The target, an ABM domain-containing protein from Alphaproteobacteria: MTTGSKAEVHVVAVLKARPGKGAALLEALEAIIPAVRREDGCIRYELTVDRADADRAVMLEVWRDEAALGRHETAAPFVSLAACFDELLAEPVALLKLQHRM

The starting binder, a nanobody: EVQLVESGGGLVQPGGSLTLSCAASGSVSSIILMAWYRQAPGKKRELVAGINDADDKFYMDSVKGRFTISRDNAKNSVYLQMNSLRAEDTAVYYCAAKTSEYPPKLYWGQGTLVTVSS

Backbone model:
């Protein structure tokens, strides 16, 4: 029996670091994780790194609903991280908002 | 595209007050957050305060109780009231806006200098 809700929003966000910025990107992402996990409606917030590419970080997220995701995107932890994107990222964040099926 | 113009910076004595303003233009209906950052010489730019479209506000710890963020939607403007200013508040203050677009990004103003000195 699944405990997931149809309203839940699954997110995959791919963050590709500029050459030489991989460690700084991971540090920036790691710094906000405890605060994000305490946000209302955050079910899952996990940092992973591509085994084939140390500069490709992937956030695996689950939010209770669209409203919870929206509040996250304007909350201090994310907003602090977003200020670093121009310096750290080689390309815009690749983001998928997904509906759970099975 | 969003354009942001800060104003209100200047020289003020310790313990003094100053109000910063940031006016937004362009695609202003898509703005979901406005925030103030500051950058002192040789330091990283840091988040000071923010306000979203639901009127939720946040502040960095060192400014809580001294700074107040507010907005005027009719003027597409955000304000930062800074009271009890200290030397460590000296910085260039930048207004930033986040829109509802994806991928997420911030738009930045040119900055306004605040100097707290005797």
């Amino acid at each position: 029996m699944t405990t997931g809700s149809k309203a839940e929003v699954h997110v995959v966000a791919v963050l590709k670091a500029r050459p030489g910025k991989g460690a700084a990107l991971l540090e920036a992402l790691e710094a906000i994780i405890p605060a994000v996990r305490r946000e209302d409606g955050c079910i899952r917030y996990e940092l992973t790194v591509d085994r084939a590419d140390a500069d490709r970080a992937v956030m695996l997220e689950v939010w209770r609903d669209e409203a919870a995701l929206g509040r996250h995107e304007t909350a201090a932890p994310f907003v602090s991280l977003a200020a670093c994107f121009d310096e750290l990222l080689a390309e815009p964040v690749a983001l998928l908002k997904l509906q759970h099926r099975m | 595209e969003v354009q942001l113009v800060e104003s209100g910076g200047g020289l003020v004595q310790p313990g003094g007050s100053l109000t910063l303003s940031c006016a937004a233009s362009g695609s202003v209906s898509s703005i979901i957050l406005m925030a103030w950052y500051r950058q002192a010489p040789g330091k990283k730019r840091e988040l000071v305060a923010g306000i979203n479209d639901a009127d939720d506000k946040f502040y960095m710890d060192s400014v809580k109780g001294r700074f107040t963020i507010s907005r005027d939607n009719a003027k597409n403007s955000v304000y930062l009231q800074m009271n009890s200013l200290r030397a460590e508040d000296t910085a260039v203050y930048y207004c930033a806006a986040k829109t509802s677009e994806y991928p997420p990004k911030l738009y930045w103003g040119q900055g306004t200098l605040v100097t707290v000195s005797s």

The site centred on a largely helical stretch of the target, from Glu73 to Ala83, next to several strands. The binder's Ile32 and Leu33 in CDR1 and Asn52 in CDR2 gathered around target Thr74, while its Leu33, Tyr37, Leu47 and Phe58 met target Val79. CDR3 reached across the target's Glu73, Phe78, Ala82 and Ala83. Numbering is sequential along each chain and follows no antibody scheme.

All structures and binding outcomes here were computed predictions, not measurements. Each step began from the working design, the best one up to that point, and only edits that improved on it were kept.

The first step examined K98R in CDR3, and the result was a loss in predicted binding. Lysine had rested against target Glu73 and Phe78. Arginine instead hydrogen-bonded to the Glu73 backbone, while binder Tyr102 traded its bond to Glu73 for one to the backbone of target Leu95. Binder Pro103 and Pro104 each lost a contact, so the new bonds may not have repaid the lost packing.

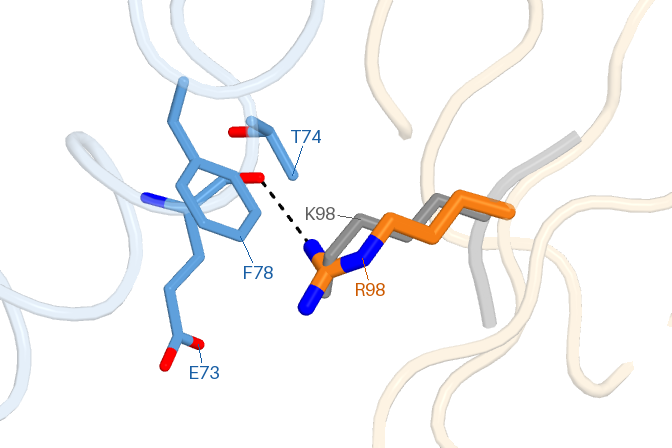
K98R beside target Glu73, Thr74 and Phe78, with the old side chain in gray, the new one in orange and target residues in blue. Each close-up shows one of several predicted models, with close polar atoms joined by dashes; the text counts only contacts that most of the models share.

Given F58M in CDR2, the model expected diminished binding. Phenylalanine had covered target Ala75, Ala76 and Val79, whereas methionine reached only the alanines. A broad ring probably suited this nonpolar patch better than a thin, flexible chain.

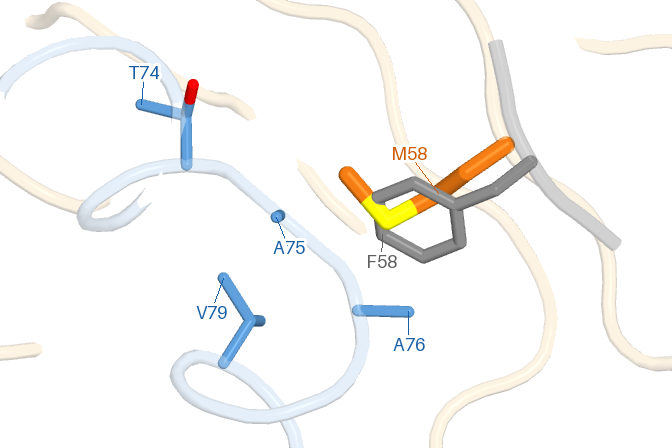
F58M with target Ala75, Ala76 and Val79.

The N52L+F58I variant showed far poorer predicted binding. These CDR2 edits removed both the amide that hydrogen-bonded to target Thr74 and the ring over target Ala76 and Val79. The binder could no longer be placed reliably, and neither edit could be blamed alone.

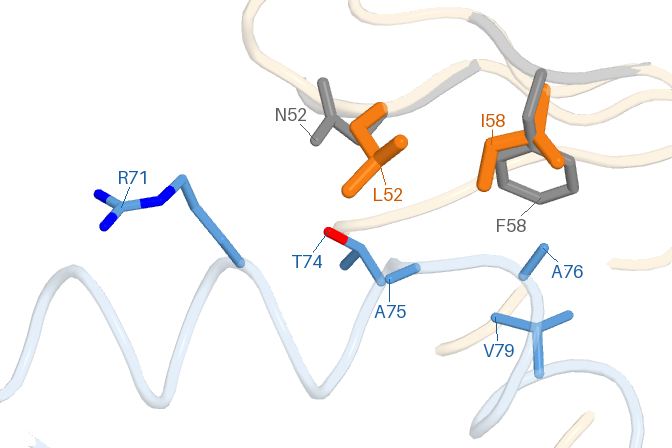
N52L+F58I laid onto the earlier design's pose, near target Thr74, Ala75, Ala76 and Val79.

When N52S was made alone, predicted binding went down sharply. Asparagine had both packed against target Thr74 and hydrogen-bonded to it, but serine only grazed it. Although also polar, serine was probably too short to do the same job.

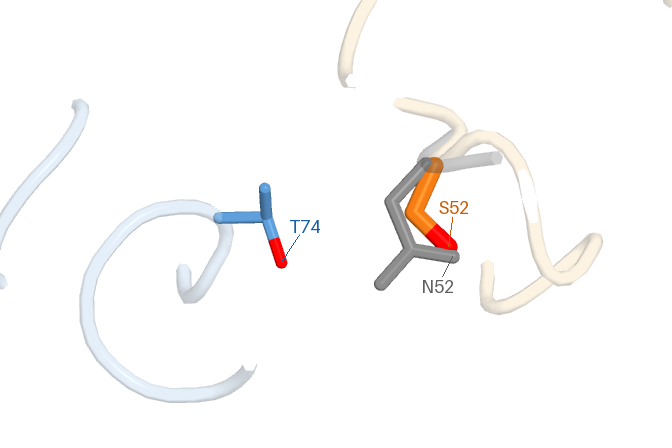
N52S next to target Thr74.

The next step examined Y102D+L106V in CDR3, and the result was a large predicted loss against the working design. Tyrosine had bonded to target Glu73 and lain against target Lys97, while leucine had covered target Ala82 and Ala83. No dependable pose emerged. An aspartate near Glu73 could have been repelled, and valine had less reach, but the two effects were not separated.

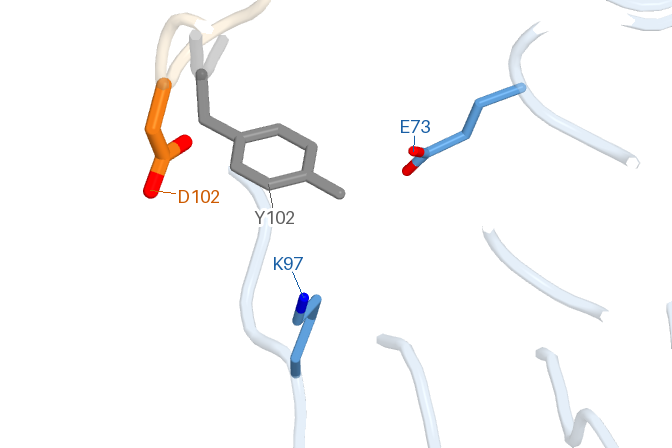
Y102D laid onto the earlier design's pose, with target Glu73 and Lys97.

Given P104G in CDR3, the model expected improved binding. Proline had pressed against target Phe78, whereas glycine only brushed Phe78, Ala82 and Phe85. Binder Pro103 gained contact with target Leu95, but binder Lys98 left Phe78, and binder Tyr102 lost its bond to target Glu73 and its contact with target Lys97. These contacts did not explain the gain, though glycine may have let the loop settle with less strain. P104G entered the working design.

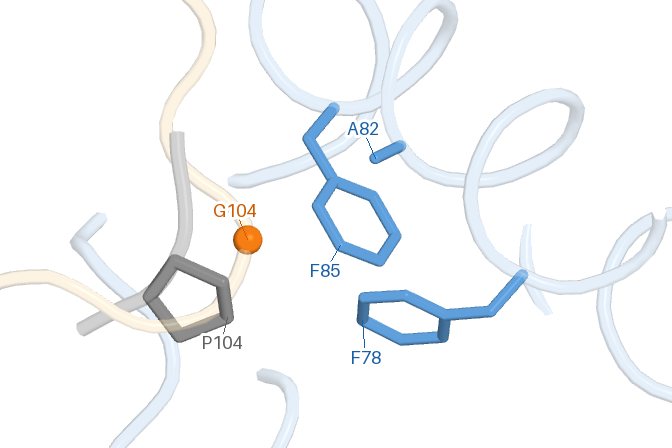
P104G with target Phe78, Ala82 and Phe85.

The L106I variant showed poorer predicted binding. Leucine had spanned target Ala82 and Ala83, and isoleucine kept only Ala82, although binder Lys98 regained target Phe78. Since the two side chains were equal in size, the position of the branch seemed to matter against this helix.

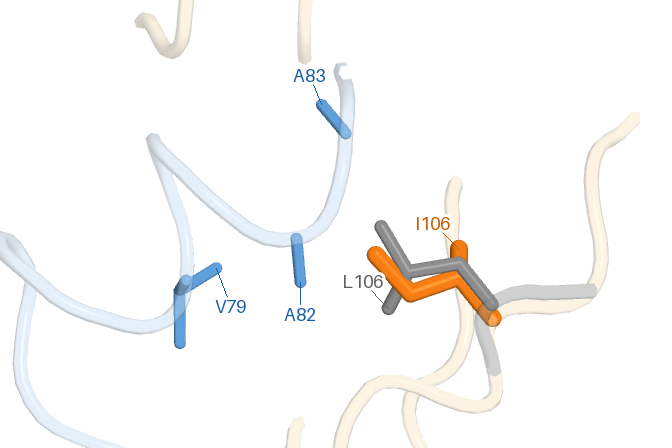
L106I facing target Val79, Ala82 and Ala83.

With N52D+K98V, modelled binding went down steeply. Aspartate replaced the amide at target Thr74 with a charged group unable to donate a hydrogen bond, and valine replaced the long chain that had lain against target Glu73. The pose was too uncertain to show new contacts or to divide the loss between the edits.

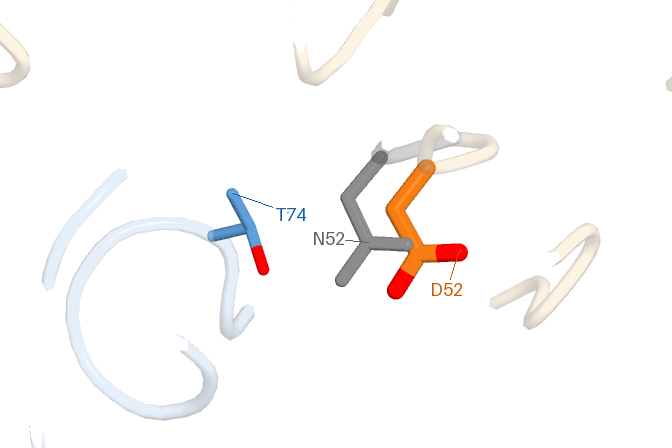
N52D beside target Thr74.

Binding was next examined for K98Y, and the prediction was a loss relative to the working design. Tyrosine made only glancing contact with target Glu73, where lysine had packed, and binder Pro103 came away from target Leu95. The stiff, bulky ring may have fitted poorly in this part of CDR3.

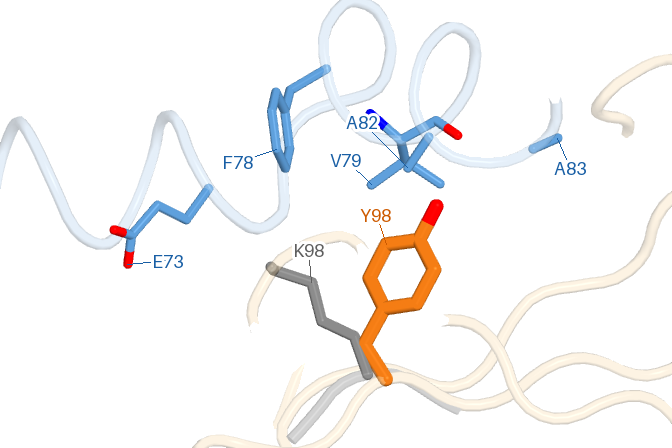
K98Y with target Glu73, Phe78 and Val79.

Given N52T, the expected binding was diminished. Threonine hardly reached target Thr74 and lacked asparagine's hydrogen bond to it, while binder Phe58 slipped off target Ala75 and Val79. As with serine, a short hydroxyl side chain appeared to be no substitute for the amide.

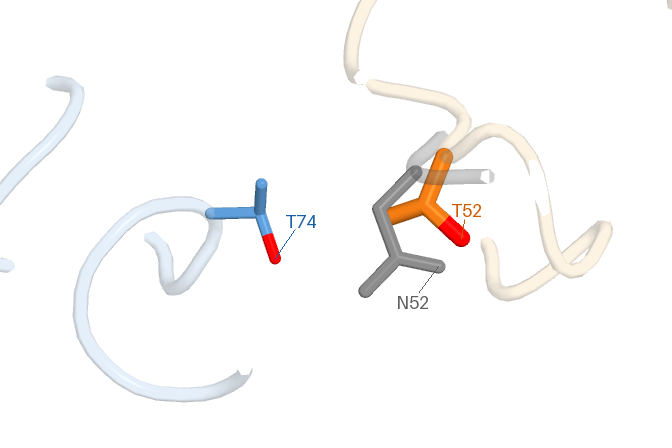
N52T opposite target Thr74.

The I32R+L106G variant showed much poorer computed binding. In CDR1, arginine kept isoleucine's contact with target Thr74 and added a hydrogen bond to the backbone of target Gly70. In CDR3, glycine gave up leucine's hold on target Ala82 and Ala83 and found no lasting contact. Uncovering the alanines was a plausible cost, but the arginine's own effect remained unknown.

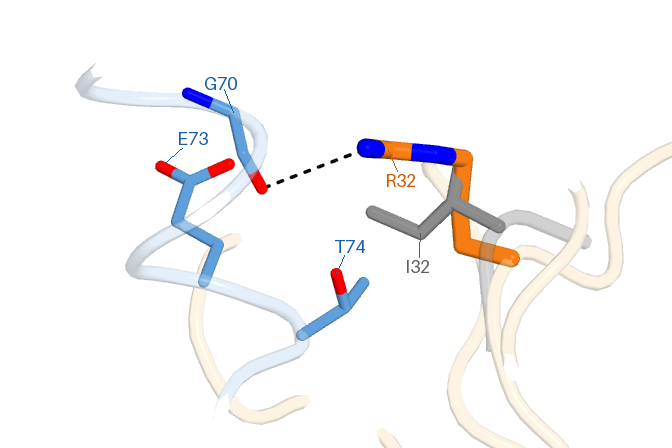
I32R with target Gly70, Glu73 and Thr74.

When K98N was made, predicted binding went up. Lysine's packing against target Glu73 gave way to a hydrogen bond with that residue's backbone. Binder Pro103 moved from target Leu95 onto Glu73 and Phe78, binder Tyr37 gained packing against target Val79 as binder Phe58 lost it, and binder Leu47 left target Ser80. Arginine had also bonded to this backbone and fared worse, so the benefit may have come from a compact side chain that let CDR3 sit closer. K98N joined P104G in the working design.

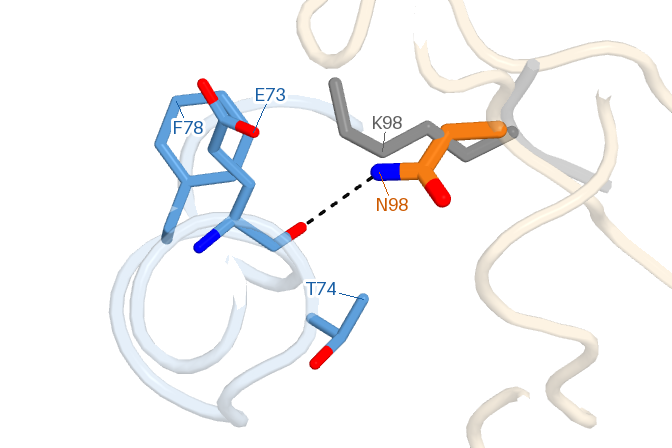
K98N beside target Glu73, Thr74 and Phe78.

The following step examined L106Y, and the result was a large drop in predicted binding. Where leucine had covered target Ala82 and Ala83, tyrosine lay on target Val79 and Ala82. Binder Leu47 and Phe58 each recovered a contact, but binder Pro103 lost target Phe78. The ring was probably too large to take leucine's seat.

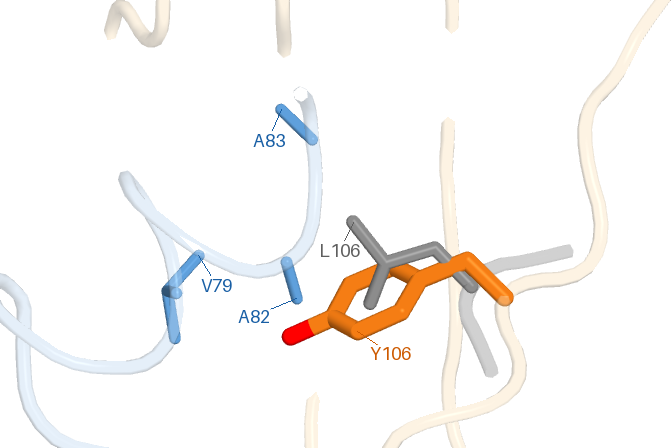
L106Y facing target Val79, Ala82 and Ala83.

Given L33Y in CDR1, the model expected greatly diminished binding. Tyrosine touched target Thr74 and Val79 just as leucine had, but binder Leu47 lost Val79 and binder Phe58 lost target Ala75. The change in shape may have unsettled these neighbours.

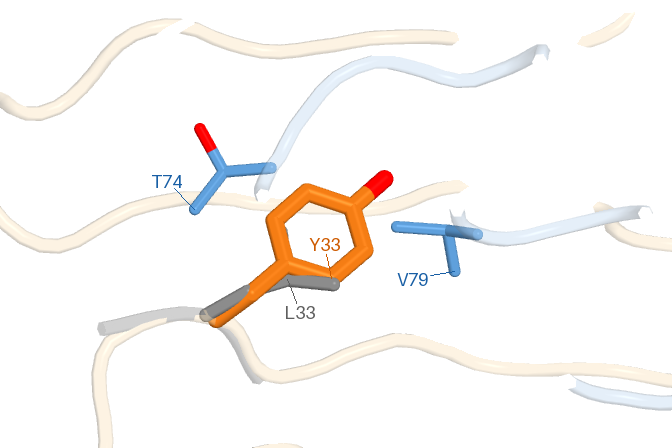
L33Y with target Thr74 and Val79.

The L33I variant showed far poorer modelled binding. Isoleucine kept both of leucine's partners, target Thr74 and Val79, so the contacts offered no explanation. Together with the tyrosine result, this suggested that the position was sensitive to exact shape.

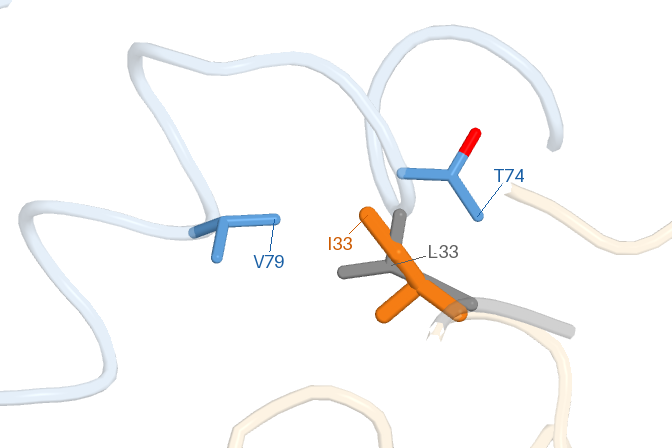
L33I with target Thr74 and Val79.

With L106W, predicted binding went down markedly. Like tyrosine, tryptophan kept target Ala82 and exchanged Ala83 for Val79. Contacts shifted around it, with binder Tyr37 losing its packing on Val79 and binder Pro103 leaving target Glu73. All three single edits at position 106 had given up Ala83, which pointed to the value of spanning both alanines.

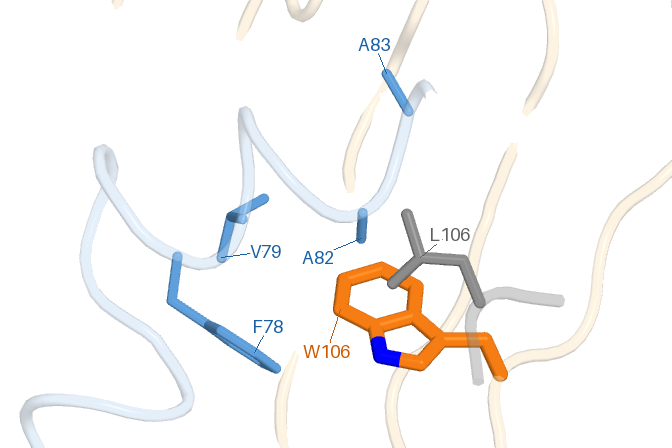
L106W near target Phe78, Val79, Ala82 and Ala83.

Binding was then examined for N52H+F58I, and the prediction was a heavy loss relative to the working design. Histidine put a ring in place of the amide bonded to target Thr74, and isoleucine removed the flat face over target Ala75 and Ala76. The model found no convincing placement, and either edit or both could have been responsible.

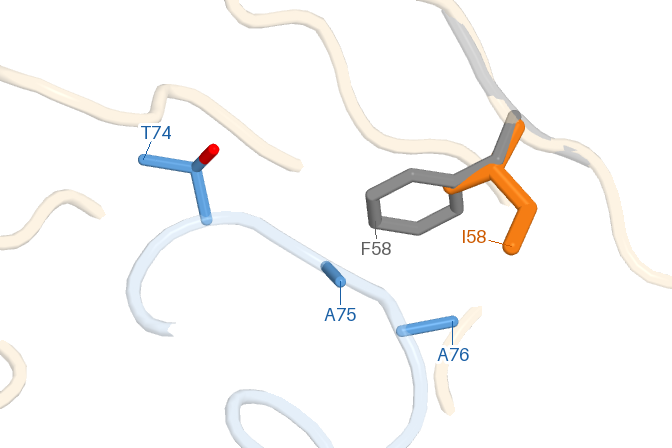
F58I laid onto the earlier design's pose, with target Thr74, Ala75 and Ala76.

Given N98I+P103Y in CDR3, the model expected improved binding. The pose shifted, and isoleucine packed against target Val79 in place of asparagine's bond to the backbone of target Glu73. Proline had touched target Glu73 and Phe78. Tyrosine reached in among the target's Ala13, Leu15, Phe78, Phe85, Val93 and Leu95 and hydrogen-bonded to its Glu61. Binder Tyr102 also gained target Val11, and binder Phe58 traded target Ala75 for Val79. Filling a nonpolar pocket while giving the hydroxyl a partner was a plausible source of the gain, although neither edit was tried alone. Both were kept.

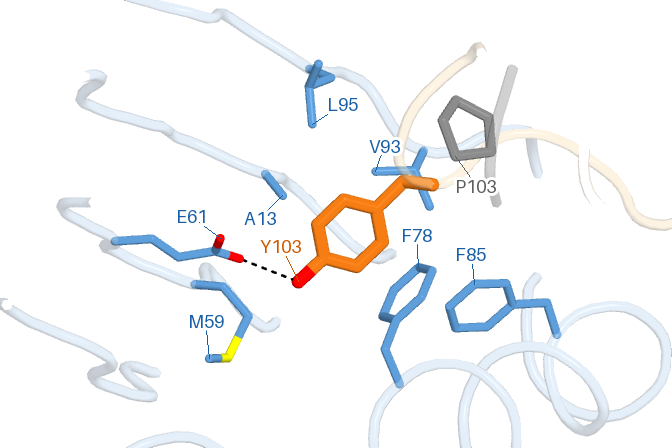
P103Y, with the old binder laid onto the new pose, among target Ala13, Glu61, Phe78, Phe85, Val93 and Leu95.

The best design overall carried K98I+P103Y+P104G relative to the start, with far better predicted binding and a confidently modelled interface: EVQLVESGGGLVQPGGSLTLSCAASGSVSSIILMAWYRQAPGKKRELVAGINDADDKFYMDSVKGRFTISRDNAKNSVYLQMNSLRAEDTAVYYCAAITSEYYGKLYWGQGTLVTVSS

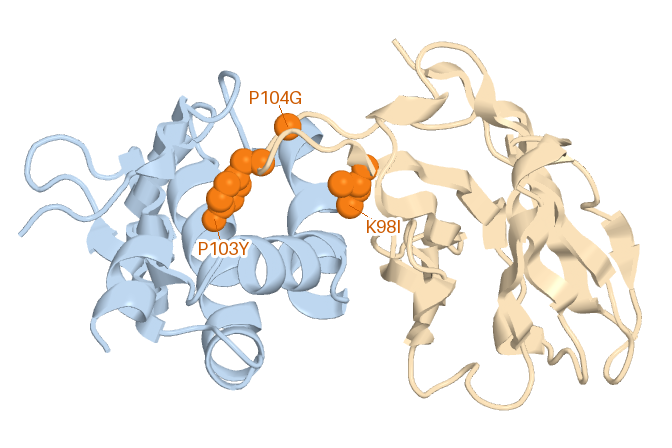
The final complex, with the target in pale blue, the binder in pale orange and the side chains that differ from the start as orange spheres.

The predictions favored a binder that fitted the target's helical stretch closely and extended CDR3 to the strands. Around target Thr74, that meant a hydrogen-bonding amide at binder Asn52, with nonpolar Ile32 and Leu33 alongside. Binder Leu47 and the ring of Phe58 covered target Ala76 and Val79, and binder Leu106 spanned target Ala82 and Ala83. The framework's Tyr37 bonded to the backbone of target Val79 and joined binder Trp108 against Ala83, though no framework position was varied.

The predicted gains all came from CDR3. The favored combination was a compact side chain at binder position 98, glycine at 104, and tyrosines at 102 and 103. Both rings packed between the target's helices and strands, both tyrosines hydrogen-bonded to target Glu61, and Tyr102 also bonded to target His72. Isoleucine at 98 was supported only in the company of Tyr103.

The predictions disfavored arginine or tyrosine at binder position 98, aromatic rings at 33 or 106, and every variant that replaced Asn52 or Phe58. Even isoleucine for leucine lowered predicted binding at both 33 and 106, suggesting that this surface called for a matching shape as well as nonpolar chemistry.